Target, peptide methionine sulfoxide reductase MsrB from Photorhabdus laumondii subsp. laumondii: MAKHPEVSLYKELTDIQRHVTQNAGTEPPFSGKLLHNKKSGVYHCLCCEQPLFMSGTKFDSGCGWPSFYQPATHDAVQYLDDDSHNMHRIEVRCGHCNAHLGHVFPDGPQPTGERFCINSAALSFTDENTGEKTVG

Starting nanobody, numbered sequentially like the target: QWQLVESGGGLVQAGGSLRLSCTASGFTVGDNWNGWYRQTAGNEREWVAFIYDDGFTLYADSVKGRFTISRDNAKNTVYLQMNSLKPEDTAVYYCATVDLRIDRIASWGQGTPVTVSS

The predicted pose of the binder on its target:
Amino acid sequence: MAKHPEVSLYKELTDIQRHVTQNAGTEPPFSGKLLHNKKSGVYHCLCCEQPLFMSGTKFDSGCGWPSFYQPATHDAVQYLDDDSHNMHRIEVRCGHCNAHLGHVFPDGPQPTGERFCINSAALSFTDENTGEKTVG
Amino acid sequence: QWQLVESGGGLVQAGGSLRLSCTASGFTVGDNWNGWYRQTAGNEREWVAFIYDDGFTLYADSVKGRFTISRDNAKNTVYLQMNSLKPEDTAVYYCATVDLRIDRIASWGQGTPVTVSS
Repeated sequence: MAKHPEVSLYKELTDIQRHVTQNAGTEPPFSGKLLHNKKSGVYHCLCCEQPLFMSGTKFDSGCGWPSFYQPATHDAVQYLDDDSHNMHRIEVRCGHCNAHLGHVFPDGPQPTGERFCINSAALSFTDENTGEKTVG
Repeated sequence: QWQLVESGGGLVQAGGSLRLSCTASGFTVGDNWNGWYRQTAGNEREWVAFIYDDGFTLYADSVKGRFTISRDNAKNTVYLQMNSLKPEDTAVYYCATVDLRIDRIASWGQGTPVTVSS
């Protein structure tokens, strides 16, 4: 039998993954493994595996973080006001487990005009053609 | 408005040390997020080290334990202490500052070359 009842559903988080998901941090720009990912598939919440974004909504924003113009479903994410640093931004969290994901801005492309600027370290990706999983 | 100037690069033997400096004007380094990046010919810039406004730091796996990012708010300067240098650390080093209002890099420095001889 398992002798360690504290074993979690996923492996120990890296320093960056913990910073992002547990402390509502932002990964350094241009550091994310999924930043330049061009494969077709689904981006999931690293913490709970909720589908968050589809590859078809990902675009190259040049900002240094994975960018999407729309979540996978309306309920995939939730939004909170973020008034930190004497500015107003809209924080994006996983709709299921409340993990911090990033922010959304009104400078995105059609059809939505939105840019979901999402930490690679908050995501995992499943390739729809091979089933291969990549942790962000 | 936001300007960064790197200095401190040069030629050093493997196993040696260098300290890079990045002096900011137009903003306060202690109120912002700053990072060091490096680039070799024909390749994309890669992230090296990062320091947040609260002083929290993160490092790329390739430099952990050898490089230290720090800052001096009185001099408005960010540093990269590079120890135990390897030939693979040869690159042009850039500092950068993030504009949190829009989650984009607001400014890059012009770069300071570092060559590590074997």

The site spans two patches. Target H19 and the loop from T26 to S31 meet mainly the binder's CDR1, CDR2 and framework. CDR3 also touches that loop and reaches across to target W65, H85, M87, R89, F105, R115 and C117. Every structure and outcome here comes from prediction rather than measurement. Each round alters the best design so far, called the reference, and is judged against it.

Round 1 is I102F+R104S+I105W in CDR3. I102 hydrogen-bonds through its backbone to target R115, R104 contacts target S61, C63 and D107, and I105 rests on target P29 and F30. Under these swaps, the interface is predicted to become weaker. F102 keeps the backbone bond, while W105 leaves target P29 for G62 and C63. S104 loses the salt bridge to target D107, one plausible cost.

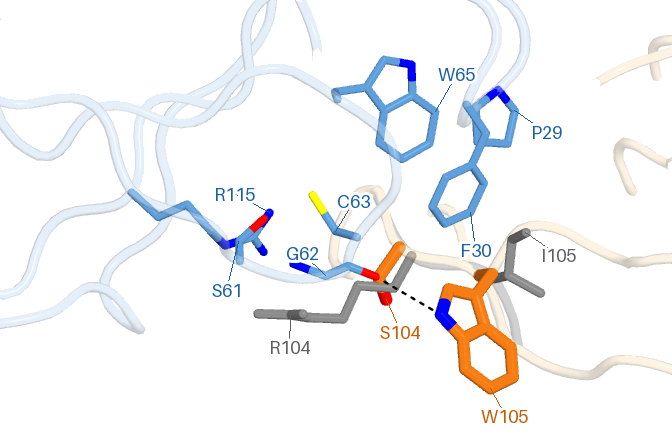
R104S+I105W near target P29, F30, S61 and C63, with old side chains gray, new ones orange and target residues blue. Throughout, dashed lines are the polar contacts of just the one model drawn; the text follows the consensus of the predictions, so the two can differ.

Round 2 is L100I+R101A+I102V. L100 touches target H85, M87 and R89, R101 leans on target M87, and I102 bonds to target R115. The computed verdict is stabilizing for binding, and this becomes the reference. I100 and V102 keep the old contacts, A101 only grazes the target, and the binder's D103 gains a backbone bond to target R115. Removing a positive charge near target R89 may help, though no swap is isolated.

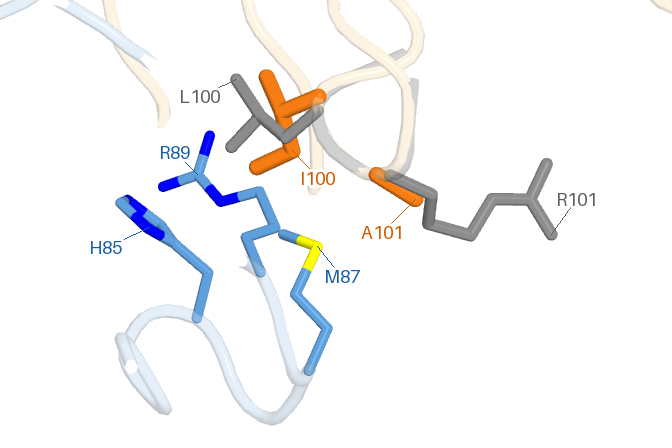
L100I+R101A beside target H85, M87 and R89.

Round 3 makes a change to CDR2, F50K+F56L. F50 lies against target P28 and P29, and F56 against target H19. The predicted outcome for binding is a steep decline. No reliable pose emerges, so the reason is conjecture: a charged lysine may be a poor partner for nonpolar proline rings.

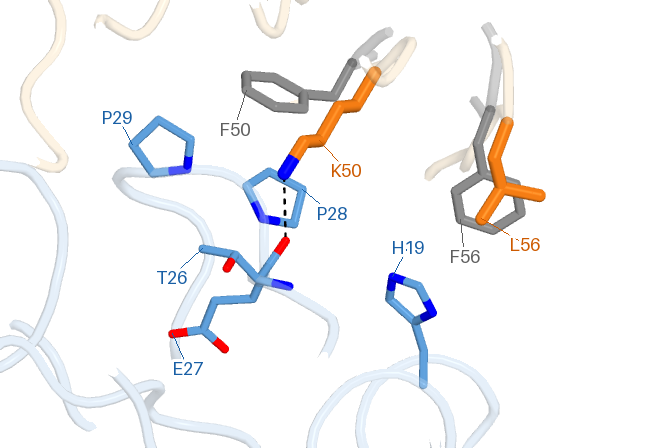
F50K+F56L with target H19, P28 and P29.

Round 4 is W33L+F56L. W33, in CDR1, covers target T26, and F56 meets target H19. The modelled consequence for complex formation is a loss. L56 still reaches target H19, but L33 finds no lasting contact, perhaps being too small to replace the indole.

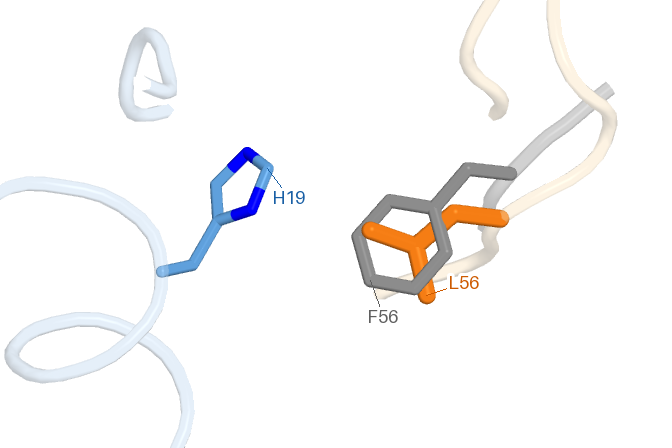
F56L beside target H19.

Round 5 is F50A+A101Y, replacing the ring on target P28 and P29 and the alanine near target M87. The prediction is that this greatly weakens binding. Y101 gains contact with target M87, but A50 scarcely reaches target P28. The binder's W33 shifts onto the prolines, apparently without making up for the missing ring.

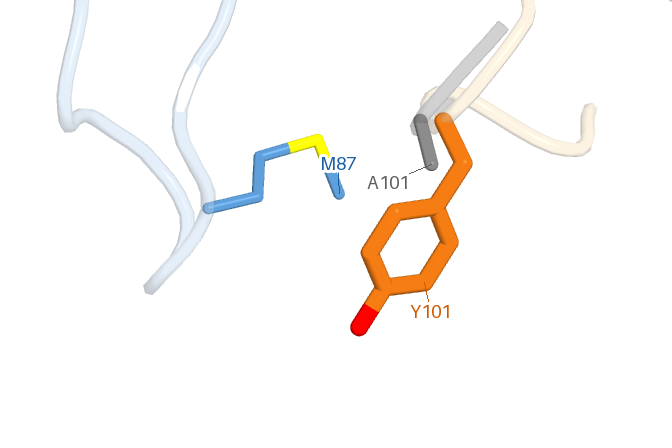
A101Y beside target M87.

Round 6 is F50Q+Y52L+I100L. F50 covers the target prolines, Y52 touches target H19 and bonds to the T26 backbone, and I100 meets target H85 and M87. Predicted affinity relative to the reference falls. L100 preserves its contacts, but Q50 loses target P29, L52 has no stable partner, and framework Y37 loses its bond to that proline's backbone. A looser hold on this loop is the likely cause.

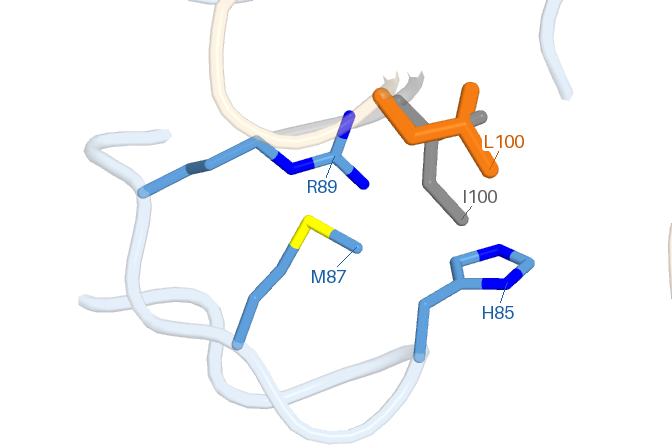
I100L among target H85, M87 and R89.

Round 7 is F50I+Y52W, where F50 sits on target P28 and P29, and Y52 on target H19 and T26. Under this pair, the interface is expected to become much weaker. Both new side chains settle on target P28 alone, suggesting that hydrophobic bulk needs the appropriate shape to span this patch.

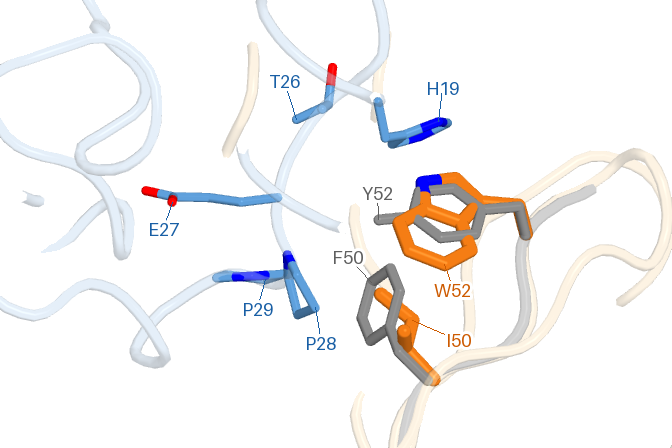
F50I+Y52W near target H19, T26, P28 and P29.

Round 8 is F50W+L58I+R104H. F50 meets the target prolines, L58 in CDR2 touches target H19 and P28, and R104 bonds to target S61 and D107. The predicted verdict is strongly destabilizing. W50 retains both prolines, but I58 loses target H19, and H104 exchanges its polar bonds for contact with target G62 and C63. Histidine, shorter and mostly neutral, probably cannot stand in for arginine.

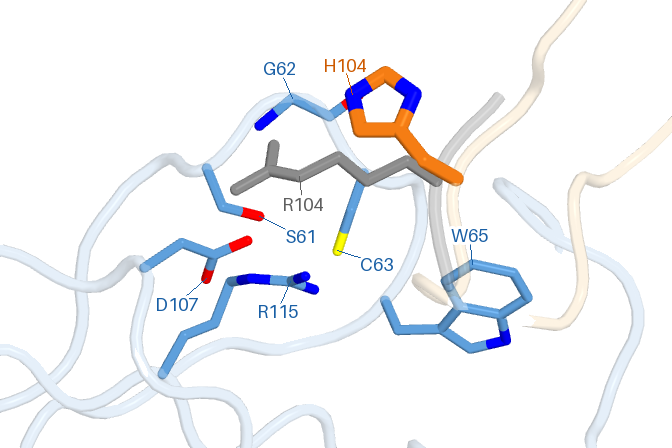
R104H near target S61, G62, C63 and D107.

Round 9 changes the binder by W33Q+F50P+V98I. W33 touches target T26, F50 both target prolines, and V98 in CDR3 target P29. The computed outcome is a large decline in binding. I98 adds target W65, but Q33 only brushes the loop, P50 loses target P29, and the binder's Y37 loses its hydrogen bond. Removing both aromatics likely leaves the loop poorly covered, and proline may distort the binder's strand.

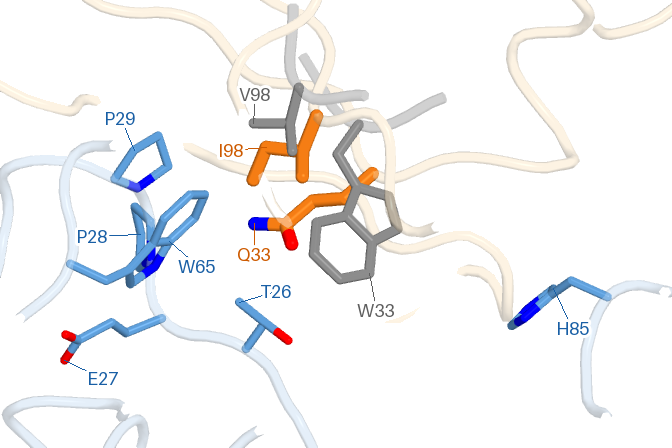
W33Q+V98I near target T26, P29 and W65.

Round 10 is W33Y+Y52F. W33 rests on target T26, while Y52 touches target H19 and bonds to the T26 backbone. The predicted consequence for complex formation is a loss. Both new rings keep those neighbours, but F52 lacks the hydroxyl for the bond. That loss or the smaller ring at position 33 could be responsible.

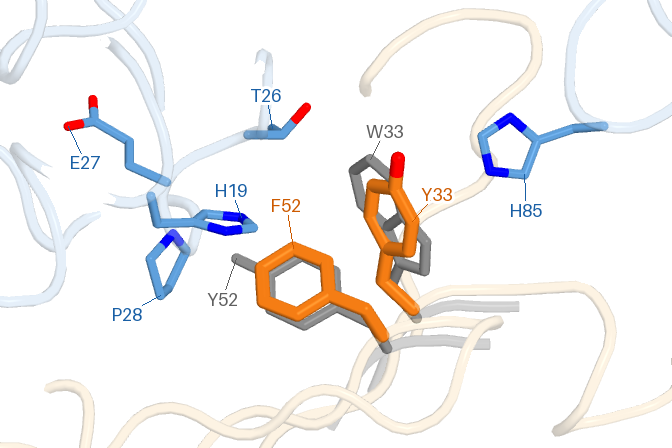
W33Y+Y52F beside target H19 and T26.

Round 11 is F50Y+A101R. F50 lies on the target prolines, and A101 skims target M87, R89 and F105. The expectation is that binding weakens sharply. Y50 keeps both prolines and R101 meets target M87, but the binder loses Y37's packing on target P29 and F30 and D103's backbone bond to target R115. The added hydroxyl may crowd the interface, and the restored charge may be unwelcome near target R89.

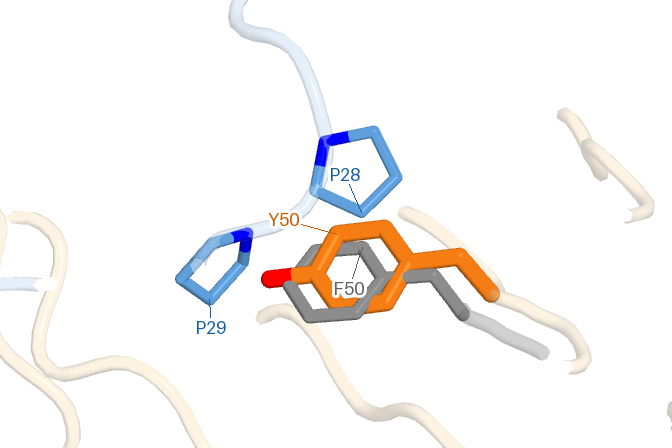
F50Y against target P28 and P29.

Round 12 is L58H+V98R+D103M. L58 touches target H19 and P28, and V98 target P29. D103 sits against target W65, F105 and C117 and forms a salt bridge with target R89. Modelled affinity falls far below the reference. The complex cannot be placed with confidence, so contacts offer no explanation, though arginine may fit badly in a valine's space.

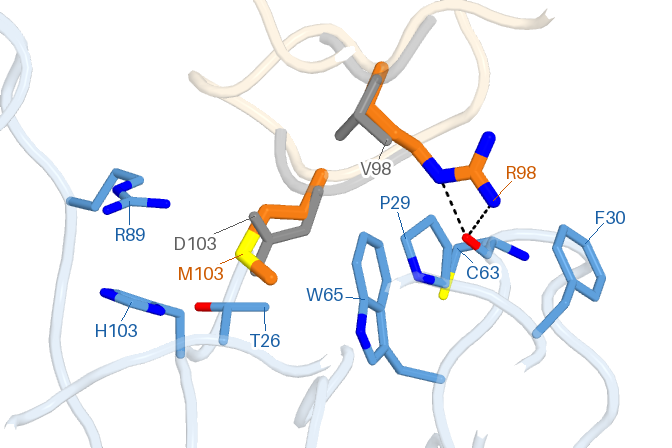
V98R+D103M with target P29, W65, R89 and H103.

Round 13 is F50D+R104F, replacing the ring on the target prolines and the arginine bonded to target S61 and D107. Under these swaps, the modelled interface becomes far weaker. D50 touches only target P28, and F104 lies on target G62 and C63 without either bond. Putting a charge against proline and removing a salt bridge may both hurt.

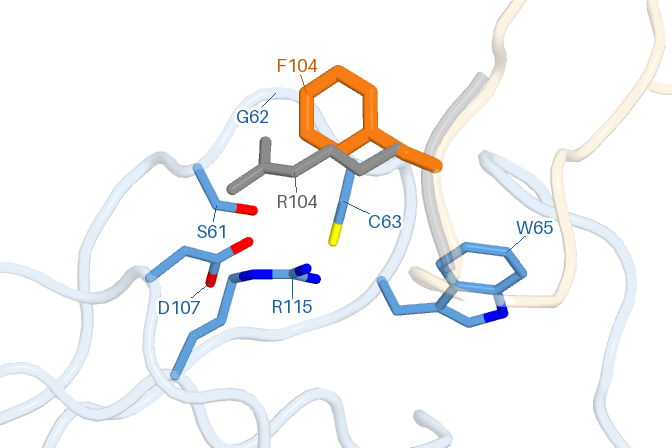
R104F near target S61, G62, C63 and D107.

Round 14 is F50L+Y52H+I100F. F50 covers the target prolines, Y52 meets target H19 and T26, and I100 touches target H85 and M87 while its backbone bonds to target R89. The computed verdict is heavily destabilizing. L50 loses target P29, H52 hardly reaches target H19, and F100 keeps its packing without the backbone bond. Losses on both patches probably add up.

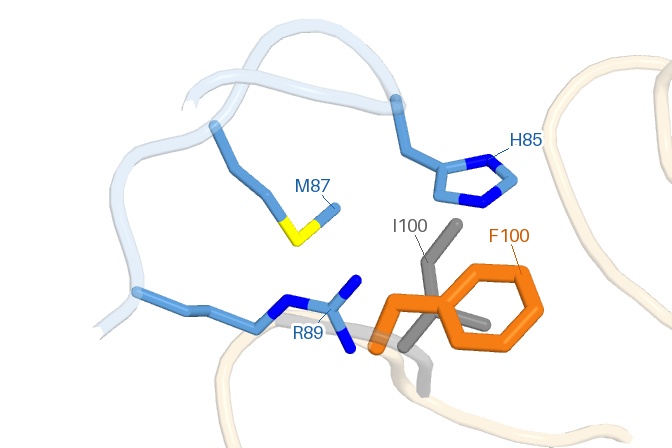
I100F among target H85, M87 and R89.

Round 15 brings the change L58V+I105W. L58 spans target H19 and P28, and I105 target P29 and F30. The expected outcome for binding is a large decline. V58 retains only target P28, and W105 only target F30. Valine may be too short, and tryptophan too bulky to sit beside target P29.

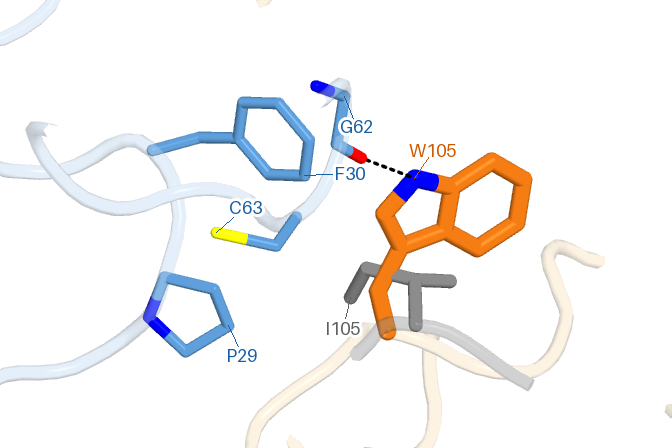
I105W near target P29 and F30.

Round 16 is Y52L+D53Q. Y52 contacts target H19 and T26, and its CDR2 neighbour D53 hydrogen-bonds to target H85. For complex formation, the prediction is little difference, and the reference stays. L52 rests on target T26 without a hydrogen bond, while Q53 both bonds to and lies against target H85. The new packing may offset what is lost.

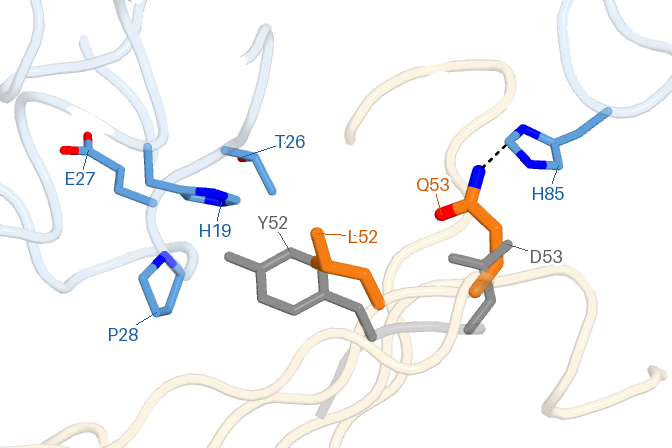
Y52L+D53Q near target H19, T26 and H85.

Round 17 is F50H+I105R. F50 lies on target P28 and P29, and I105 on target P29 and F30. The prediction is that this weakens binding. H50 keeps only target P28, R105 makes no persistent contact, and the binder's Y37 loses its packing. This nonpolar stretch seems poorly suited to polar replacements.

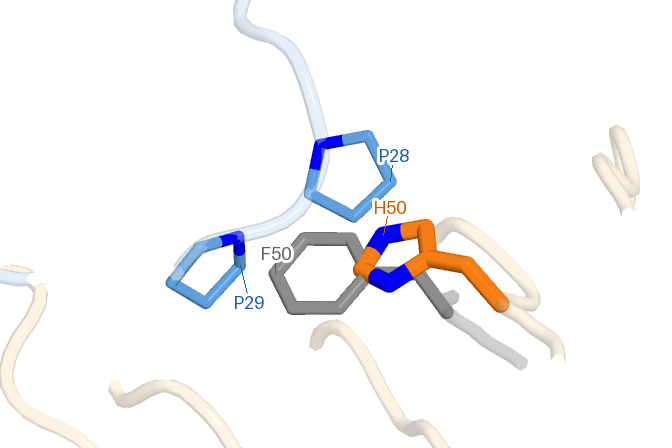
F50H beside target P28 and P29.

Round 18 is F56L+D103L. F56 touches target H19, while D103 pairs with target R89 and sits against target W65, F105 and C117. Predicted affinity rises, and this variant becomes the reference. L56 only brushes target H19. L103 gives up the salt bridge, keeps the packing and the backbone bond to target R115, and adds target H103. This largely aromatic pocket plausibly prefers leucine to a buried charge, although the swaps are not separated and nonpolar methionine, with different companions, fares poorly in round 12.

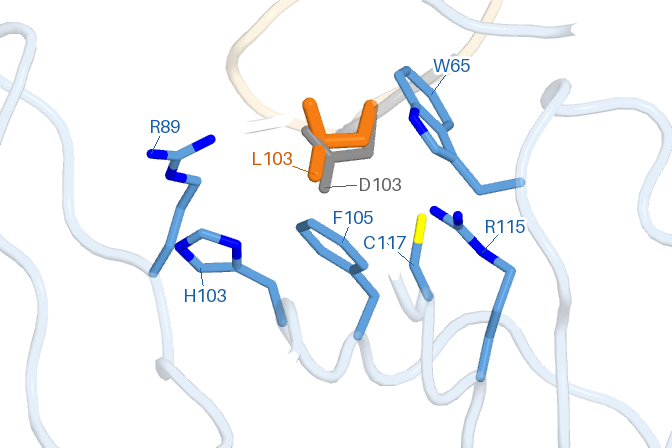
D103L among target W65, R89, H103, F105 and C117.

The best design carries F56L+L100I+R101A+I102V+D103L, from rounds 2 and 18. It has a confidently modelled interface and is predicted to bind far better than the start.

Final sequence: QWQLVESGGGLVQAGGSLRLSCTASGFTVGDNWNGWYRQTAGNEREWVAFIYDDGLTLYADSVKGRFTISRDNAKNTVYLQMNSLKPEDTAVYYCATVDIAVLRIASWGQGTPVTVSS

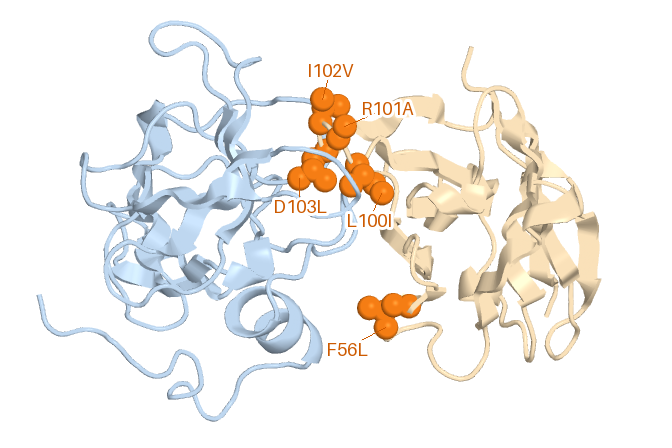
The whole final complex, with the target pale blue, the binder pale orange and side chains that differ from the start as orange spheres.

The predictions favor a close, largely nonpolar cover for target P28, P29 and F30, supplied by the binder's Y37, W47, F50, L58, V98 and I105. Phenylalanine at 50 is the most consistent preference: every variant replacing it does worse, even with another aromatic, though each carries other swaps too. W33 on target T26 also appears worth keeping. Positions 52 and 53 allow some latitude together, with a hydrogen bond to target H85 retained, and position 56 need not be aromatic.

In CDR3, the predictions favor isoleucine at 100, alanine at 101 and valine at 102 as a set, with backbone bonds to target R89 and R115 intact. They also favor leucine at 103 in the pocket lined by target W65, H103, F105 and C117, and arginine at 104 reaching target S61 and D107. On the evidence of combined swaps, the things to avoid are charged or polar side chains against the target prolines, smaller residues at binder position 33, shorter reach at 58, tryptophan at 105 and loss of the arginine at 104.